Design review of an antibody Fv against a DUF3168 protein

The target was a DUF3168 domain-containing protein from Bacillaceae, possibly a single domain of it.

Target sequence: MTKLYDAQQAVFRCLKADNELRNSVTGVYDYVPDSTEFPYIVLGRVYSTPAPKTKTSEGETIEVTLDVWSTYKGKKETSDIVNLIKSALLSEEFEIDEADVIDQEIKSIEILEEDNELFHGTVVFEIILDME

Starting Fv: VH: DVQLQESGPSLVKPSQTLSLTCSVTGDSSTIPFLSWIRKFPGNRLEYMGYVNPGGGRYYNPSLKSRISITRDTSKNQYYLDLNSVTTEDTATYYCANRHLDYWGQGTLVTVSA VL: DIVLTQSPATLSVTPGNSVSLSCRASQSIDGDIHWYQQKSHESPRLLIKYSSFLESGIPSRFRGRGRGTRFRLSINSVETEDFGMYFCQQDMGEPGTFGGGTKLEIK

Computed backbone of the complex, before any changes:
């Protein structure tokens, strides 16, 4: 049984509840409502791959991508929000029902200028689970 | 630490514009959004809107034709203008951050002839 | 707009007893409900965010629960400092809205 959705929701709740992060964005979304003001965070790609197995258990590596969108001119706002995401995720000790969290880490961070004064930050977060 | 303080007139005549200032002191880099809320007599609270660092704004549709929220980042000040007030706009006005974790002390504005 | 209905309007309690305050939403708001306390001549104070997350510095006798349309704030062993107004607030739908409040007063 994959814990993909459980992990996604744990990350989502962690970000929504962090006081400094939540007050630096319009909101944190799974689906962005029409006319949402920048800046905001949206859950991006979420996927699972097999993790190295123990002798008697099943392992799962889950990647959760978080996308930051901003129209602040320059990379400062996007960078600040990305750093807040990193801090919130790394300070959280995630608990996933019926699984042990073996490891959690930031896999990558990228900030790009898109077209027309739009900046896009991407944080890829990884959770490694050992399931019973 | 960040502190929010509302200021402005306590009495405004009907049909005039209510203008309030929220001053932010302390580490202002930690408050990128500023919201306005009001509490009417009888304990009814209404979210009025916000402004973000890039100048993006949200206004409650019930106020959209009358409200303006602006800011001066060099002074760490945020402004509320509410046009064409009536006695029904009598309330205590608060500023707060985006999701209302921190509130100012509030300022009572009475609209009366 | 999403209407939040709080009940009861007034709740009288002897210090040391426990209470539960109700907030009902006119449509599902998942868990996007927040609870505030306001004492006389003070600004609202955030107690609980997202139905159940206790804000830093708030005593553990405060607990929130609920999902969908029905939410509760519980205070275990009420203390004299707890008397005042309590509001629920949602910001899933725009505009964000508040309940009408529950006054907690000494019996």
């Amino acid at each position: 049984m994959t814990k993909l959705y459980d992990a996604q929701q744990a990350v989502f709740r962690c970000l929504k509840a962090d006081n400094e992060l939540r007050n630096s964005v319009t909101g944190v979304y799974d689906y962005v409502p029409d006319s949402t003001e920048f800046p905001y965070i949206v859950l991006g790609r979420v996927y699972s791959t097999p993790a190295p197995k123990t002798k008697t258990s099943e392992g799962e590596t889950i990647e959760v991508t978080l996308d930051v969108w901003s129209t602040y001119k320059g990379k400062k706002e996007t960078s600040d929000i990305v750093n807040l995401i990193k801090s919130a995720l790394l300070s959280e000790e995630f608990e996933i029902d019926e699984a042990d969290v073996i490891d959690q880490e930031i896999k990558s961070i990228e900030i790009l200028e898109e077209d027309n004064e739009l900046f896009h930050g991407t944080v890829v977060f990884e959770i490694i689970l050992d399931m019973e | 630490d960040v502190q929010l303080q509302e200021s402005g007139p306590s009495l405004v005549k009907p049909s005039q514009t209510l203008s309030l200032t929220c001053s932010v002191t302390g580490d202002s880099s930690t408050i990128p959004f500023l919201s306005w809320i009001r509490k009417f007599p009888g304990n009814r609270l209404e979210y009025m809107g916000y402004v973000n660092p890039g100048g993006g704004r949200y206004y409650n549709p019930s106020l959209k034709s009358r409200i303006s929220i602006t800011r001066d980042t060099s002074k760490n000040q945020y402004y509320l203008d509410l046009n064409s007030v009536t006695t029904e706009d009598t309330a205590t006005y608060y500023c707060a951050n985006r999701h209302l974790d921190y509130w100012g002390q509030g300022t009572l504005v009475t609209v009366s002839a | 707009d999403i209407v939040l209905t709080q009940s009861p309007a007034t709740l009288s309690v002897t210090p040391g007893n426990s209470v539960s305050l109700s907030c009902r939403a006119s449509q599902s708001i998942d868990g996007d409900i927040h609870w505030y306390q306001q004492k006389s001549h003070e600004s609202p104070r955030l107690l609980i965010k997202y139905s159940s997350f206790l804000e830093s510095g708030i005593p553990s006798r405060f607990r929130g629960r609920g999902r969908g349309t029905r939410f509760r704030l519980s205070i275990n062993s009420v203390e004299t400092e707890d008397f005042g107004m309590y509001f629920c607030q949602q910001d899933m739908g725009e505009p964000g809205t508040f309940g009408g409040g529950t006054k907690l007063e000494i019996k």

The starting site ran from Arg13, Lys16 and Ala17 through a helical stretch carrying Asn19, Arg22, Asn23 and Ser24, to loop residues Val25, Thr26 and Glu37 through Pro39. Binder residues are marked VH or VL and numbered sequentially along each chain; unmarked residues are the target's. All structures and outcomes here were computed, with no experimental measurement behind them. Each step was compared with the best design so far.

Where VH Arg98 to Leu and VH Asp101 to Asn were made, predicted affinity fell sharply. No reliable pose emerged. VH Arg98 had lain against Asn23 and Thr26 and hydrogen-bonded to the Thr26 backbone, which a leucine side chain cannot do. VH Asp101 had formed a salt bridge with Arg22. This step could not separate the two losses.

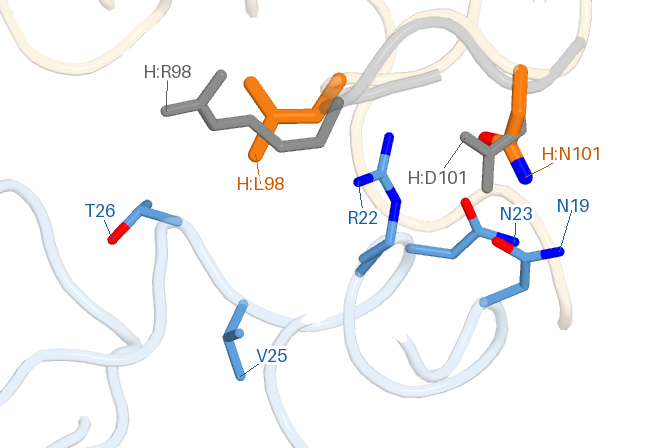
VH Arg98 to Leu and VH Asp101 to Asn near Arg22, Asn23 and Thr26, with old side chains gray, new ones orange and target residues blue. These views use one predicted model apiece and draw its polar contacts as dashes; only those that persist from model to model count as bonds in the text.

The effect of VH Tyr50 to Thr and VL Phe53 to Ile on predicted binding was severely detrimental. The complex could not be modelled with confidence. Both mutations removed aromatic rings, the VH one from Glu37 and the VL one from Arg13 and Ala17.

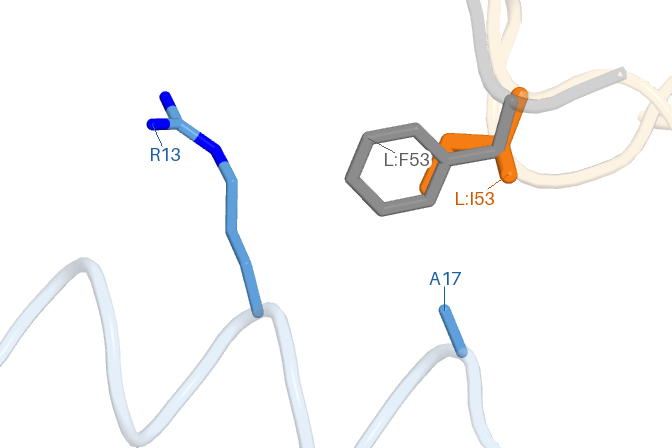
VL Phe53 to Ile beside Arg13 and Ala17.

VH Gly54 to Tyr with VL Phe53 to Ile left the predicted hold on the target tighter. Where glycine had made no lasting contact, VH Tyr54 lay against Tyr72, Lys76 and Glu77 and hydrogen-bonded to Asp80, while VH Asn52 switched from the Phe38 backbone to Glu77. VL Ile53 kept the phenylalanine's partners, so the new patch probably explained the gain, and VH Thr50 became the likelier cause of the previous loss. Both mutations were carried forward.

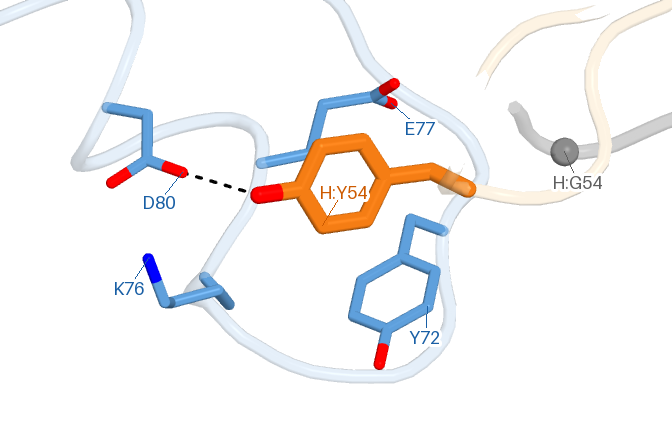
VH Gly54 to Tyr among Tyr72, Lys76, Glu77 and Asp80.

The variant with VH His99 to Ala and VH Asp101 to Asn was essentially unchanged in predicted binding. VH Ala99 gave up hydrogen bonds to the target backbone but still touched Arg22 and Asn23. VH Asn101 lost the Arg22 salt bridge and the bond to Asn23. Neither original side chain seemed essential, but the pair was not kept.

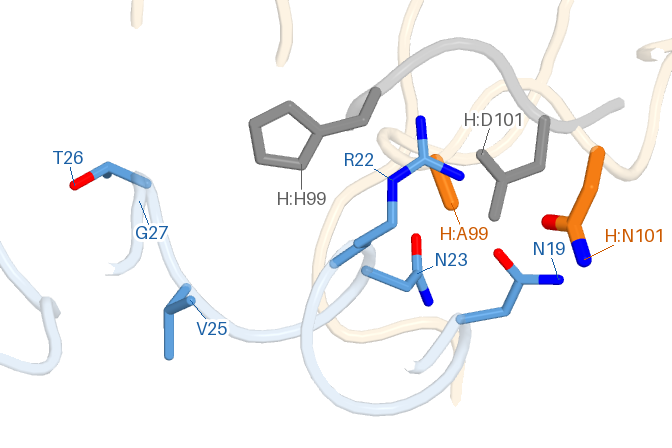
VH His99 to Ala and VH Asp101 to Asn near Asn19, Arg22, Asn23 and Thr26.

With VH Pro53 to Ile and VL Ser52 to Asp, the target was predicted to be held more tightly. The serine had only grazed Arg13, whereas VL Asp52 formed a salt bridge with it, a plausible source of the gain. VH position 53 made no sustained contact either way, though replacing proline could have affected the loop. Both were kept.

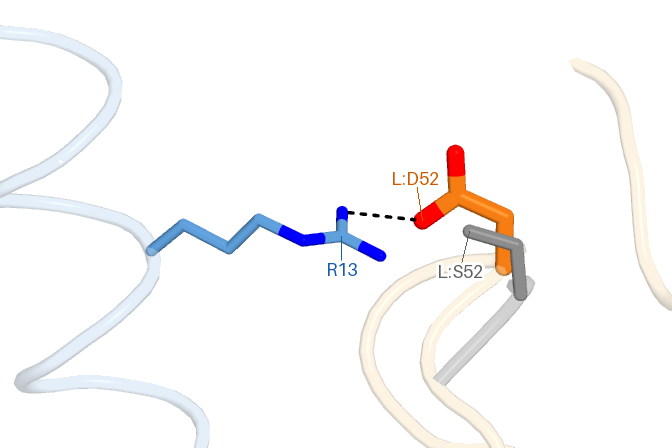
VL Ser52 to Asp beside Arg13.

Where VH Tyr54 to Phe and VL Tyr50 to Arg were made, predicted affinity slipped. VH Phe54 retained the ring's contacts but had no hydroxyl for Asp80. VL Arg50 lost the tyrosine's hydrogen bond to Arg22 and brought positive charge close to Lys16. Either could have outweighed a new salt bridge from VL Asp91 to Arg22.

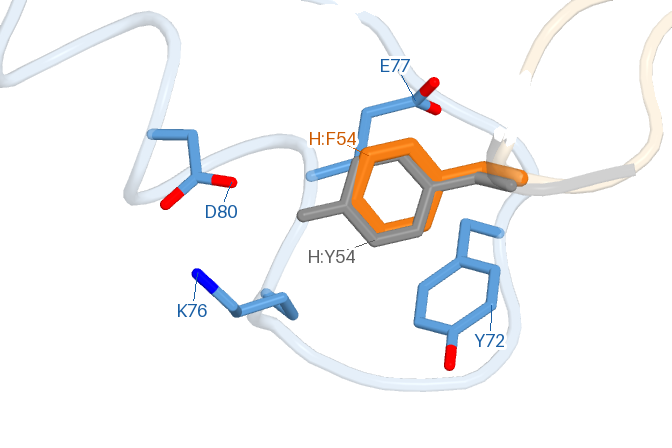
VH Tyr54 to Phe among Tyr72, Lys76, Glu77 and Asp80.

The computed effect of VL Tyr50 to His and VL Glu55 to Gln on binding was detrimental. The smaller ring still hydrogen-bonded to Arg22 but no longer rested against it, and VL Gln55 lost the glutamate's hydrogen bond to Asn19. Ring size and a charged acceptor may both have mattered.

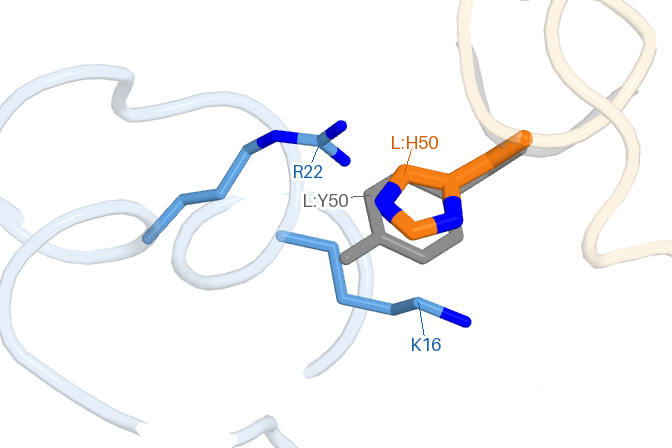
VL Tyr50 to His beside Lys16 and Arg22.

VL Lys49 to Arg with VL Glu55 to Asp left the modelled hold looser. VL Arg49, a framework residue, preserved the bonds to Asn19 and the Ala17 backbone, but its charge sat near that of Arg22. VL Asp55, one carbon shorter than glutamate, scarcely reached Asn19. Conserving charge was apparently not enough here.

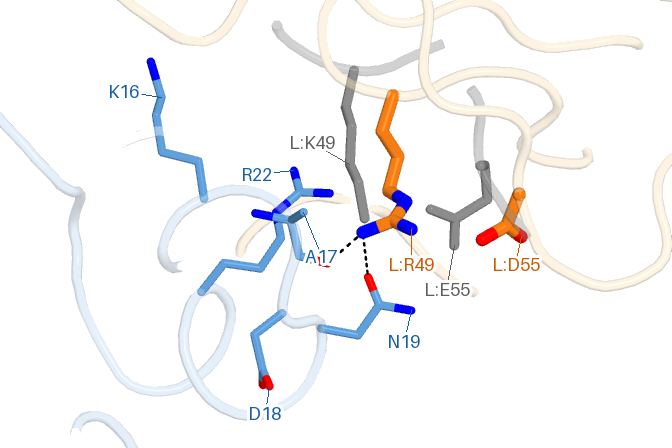
VL Lys49 to Arg and VL Glu55 to Asp near Ala17, Asn19 and Arg22.

The variant with VH Phe33 to Thr and VL His34 to Tyr was impaired in predicted binding. VH Phe33 had covered Ser24, Val25, Thr26 and Pro39, and threonine offered only a hydrogen bond to the Asn23 backbone in exchange. VL Tyr34 merely brushed Lys16 and Arg22. The lost ring was the more obvious explanation.

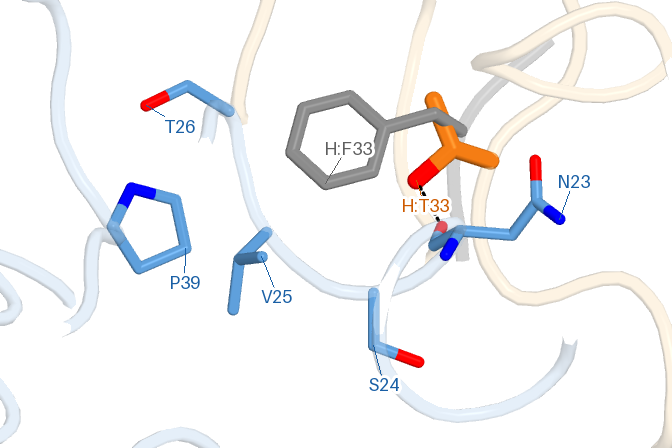
VH Phe33 to Thr near Asn23, Ser24, Val25, Thr26 and Pro39.

With VH Phe33 to Ser and VL Ile53 to Asp, the target was predicted to be held far more weakly. No dependable pose was found. Serine was presumably too small to cover the Ser24 to Pro39 surface, and aspartate put a charge where VL Ile53 had lain against Ala17 and Arg13.

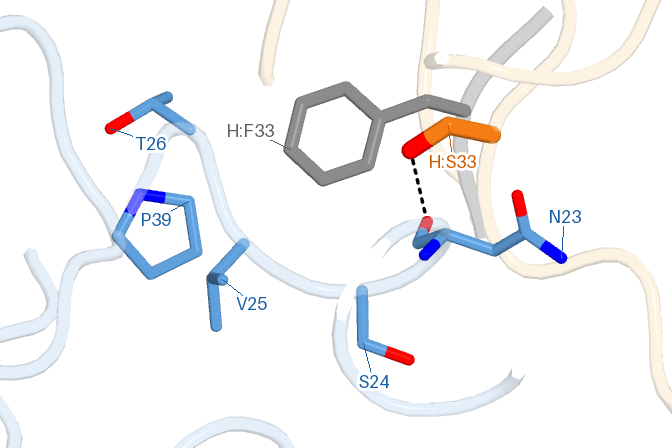
VH Phe33 to Ser near Ser24, Val25, Thr26 and Pro39.

Where VH Arg98 to Asp and VL Asp52 to Glu were made, predicted affinity dropped steeply. The pose was again uncertain. A short acid could hardly replace the arginine's reach along Asn23 and Thr26 or donate its hydrogen bond. The VL mutation kept the charge facing Arg13 but lengthened the side chain.

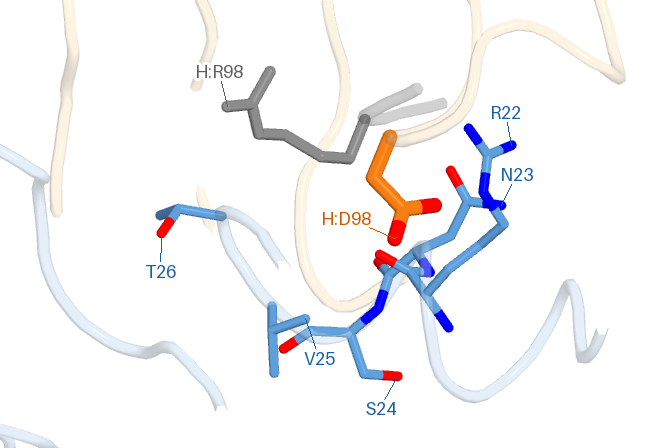
VH Arg98 to Asp near Asn23 and Thr26, with the variant laid onto the earlier design's pose.

The predicted effect of VH Asp101 to Asn and VL Ile33 to Leu was neutral. VH Asn101 lost the Arg22 salt bridge but kept the bond to Asn23 and touched Asn19; VL position 33 had no regular target contact. Tolerated twice, VH Asn101 pointed to VH Leu98 as the likely problem in the first step. Neither mutation was kept.

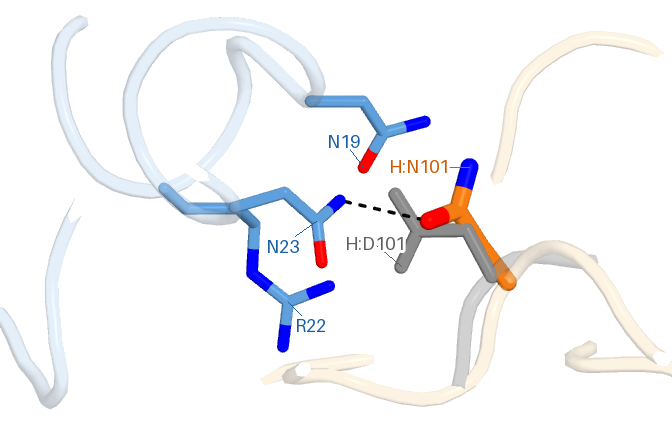
VH Asp101 to Asn beside Asn19, Arg22 and Asn23.

VH Pro32 to Val with VL Asp52 to Glu left the predicted hold about as it was. Valine met Ser24 as proline had, while VL Glu52 lost the Arg13 salt bridge. That cautioned against crediting the bridge alone for the earlier gain, and suggested that VH Asp98 had caused the steep drop. The pair was set aside.

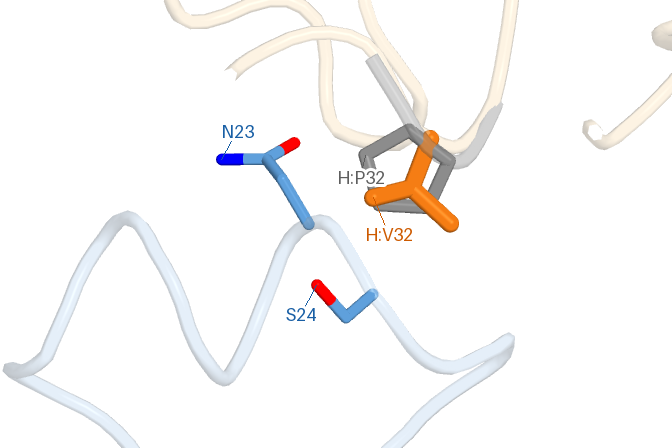
VH Pro32 to Val beside Asn23 and Ser24.

The variant with VH Phe33 to Ile and VL Lys49 to Gln was greatly impaired in predicted binding. VH Ile33 reached Val25 and Thr26 but not Ser24 or Pro39, so hydrophobicity without a broad ring seemed insufficient. VL Gln49 gained a hydrogen bond to Arg22 but lost the one to Asn19, along with close contact against Ala17. Both may have contributed.

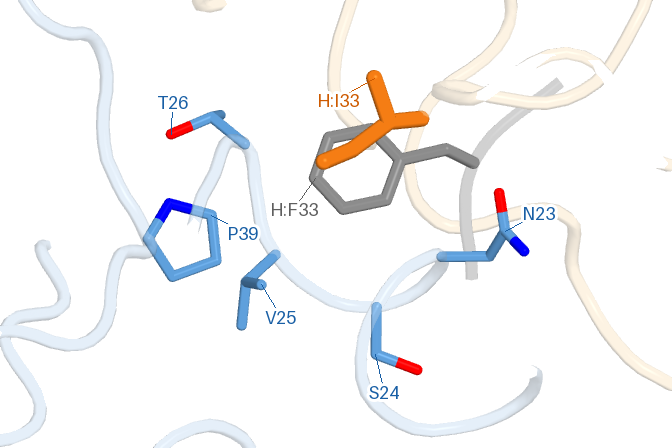
VH Phe33 to Ile near Ser24, Val25, Thr26 and Pro39.

With VH His99 to Ala and VL Glu94 to Leu, the target was predicted to be held more tightly. VH Ala99 hydrogen-bonded through its backbone to Arg22 and Asn23, although the VH Asp101 salt bridge disappeared. VL Leu94 settled against Glu37, as did VH Tyr58. The alanine had appeared in a neutral pair before, so replacing an acid near Glu37 with a nonpolar group was the likelier benefit. Both were carried forward.

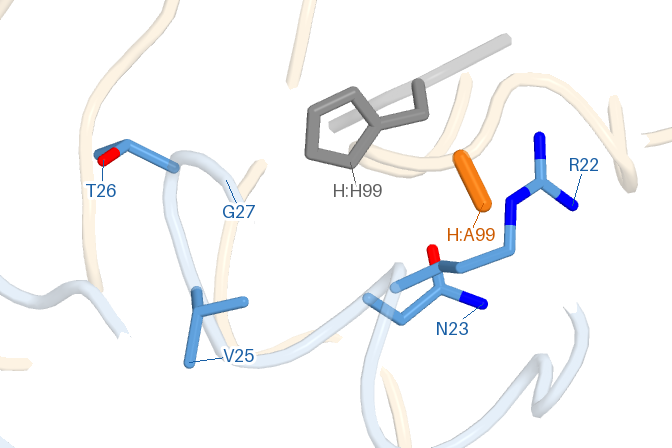
VH His99 to Ala near Arg22, Asn23, Val25 and Thr26.

Where VH Thr30 to Lys and VH Arg57 to Ile were made, predicted affinity was preserved. VH Lys30 only skimmed Asn23, and VH position 57 hardly met Glu37 with either side chain. Both appeared peripheral, and neither was kept.

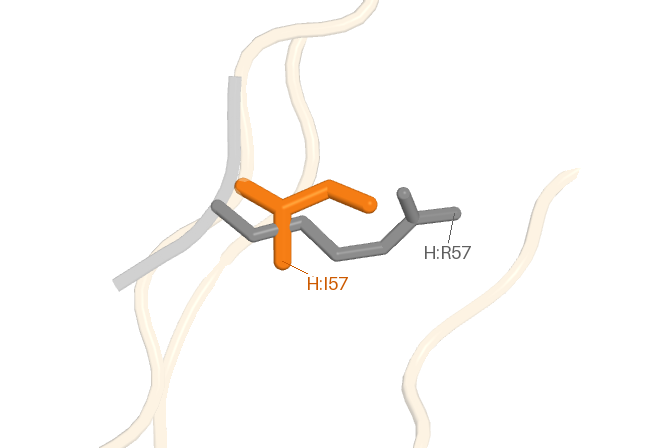
VH Arg57 to Ile, with no target residue close enough to be drawn.

The effect of VH Tyr54 to Gln and VL Tyr50 to Lys on predicted binding was strongly detrimental. VH Gln54 hydrogen-bonded to Thr71, Glu77 and the Tyr72 backbone, but lost Lys76 and Asp80. VL Lys50 left Phe12 and Arg13, lying instead against Ala17 and the positively charged Lys16. The new polar contacts apparently could not repay the loss of two rings.

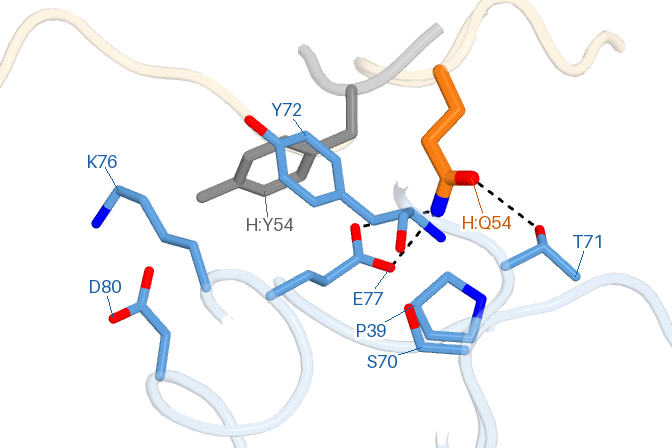
VH Tyr54 to Gln among Thr71, Tyr72, Lys76, Glu77 and Asp80.

The best design overall carried VH Pro53 to Ile, Gly54 to Tyr and His99 to Ala, with VL Ser52 to Asp, Phe53 to Ile and Glu94 to Leu. It was predicted to bind far better than the start, with a confidently modelled interface.

Final Fv: VH: DVQLQESGPSLVKPSQTLSLTCSVTGDSSTIPFLSWIRKFPGNRLEYMGYVNIYGGRYYNPSLKSRISITRDTSKNQYYLDLNSVTTEDTATYYCANRALDYWGQGTLVTVSA VL: DIVLTQSPATLSVTPGNSVSLSCRASQSIDGDIHWYQQKSHESPRLLIKYSDILESGIPSRFRGRGRGTRFRLSINSVETEDFGMYFCQQDMGLPGTFGGGTKLEIK

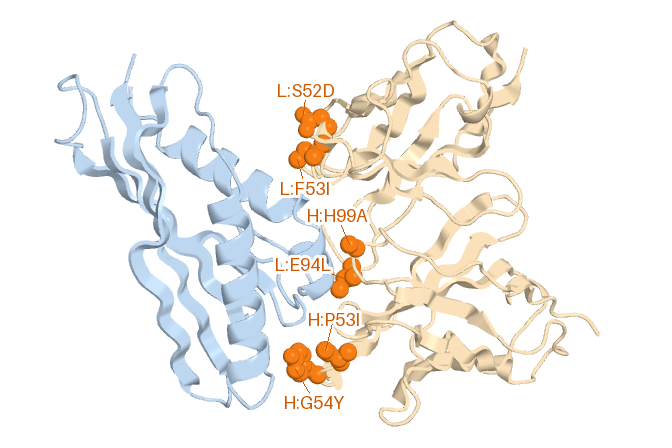
The final complex, with the target pale blue, the binder pale orange and side chains that differ from the start as orange spheres.

Mutations came in pairs, so preferences at single positions remained inferences. The predictions favored three aromatic anchors: VH Phe33 over Ser24, Val25, Thr26 and Pro39; VH Tyr54 against Tyr72, Lys76 and Glu77, with its hydroxyl on Asp80; and VL Tyr50 beside Phe12, Arg13 and Lys16. They also favored the long VH Arg98 along Asn23 and Thr26, and VL Lys49 and VL Glu55 as partners for Asn19. Nonpolar side chains suited VL position 53 near Ala17 and VL position 94 near Glu37, and aspartate at VL position 52 complemented Arg13. VH position 99 could be small, and VH position 101 did not need a charge.

The predictions argued against shrinking the aromatic anchors or VH Tyr50, replacing VH Arg98, shortening or neutralizing VL Glu55, and adding positive charge at VL position 50, next to the target's basic residues.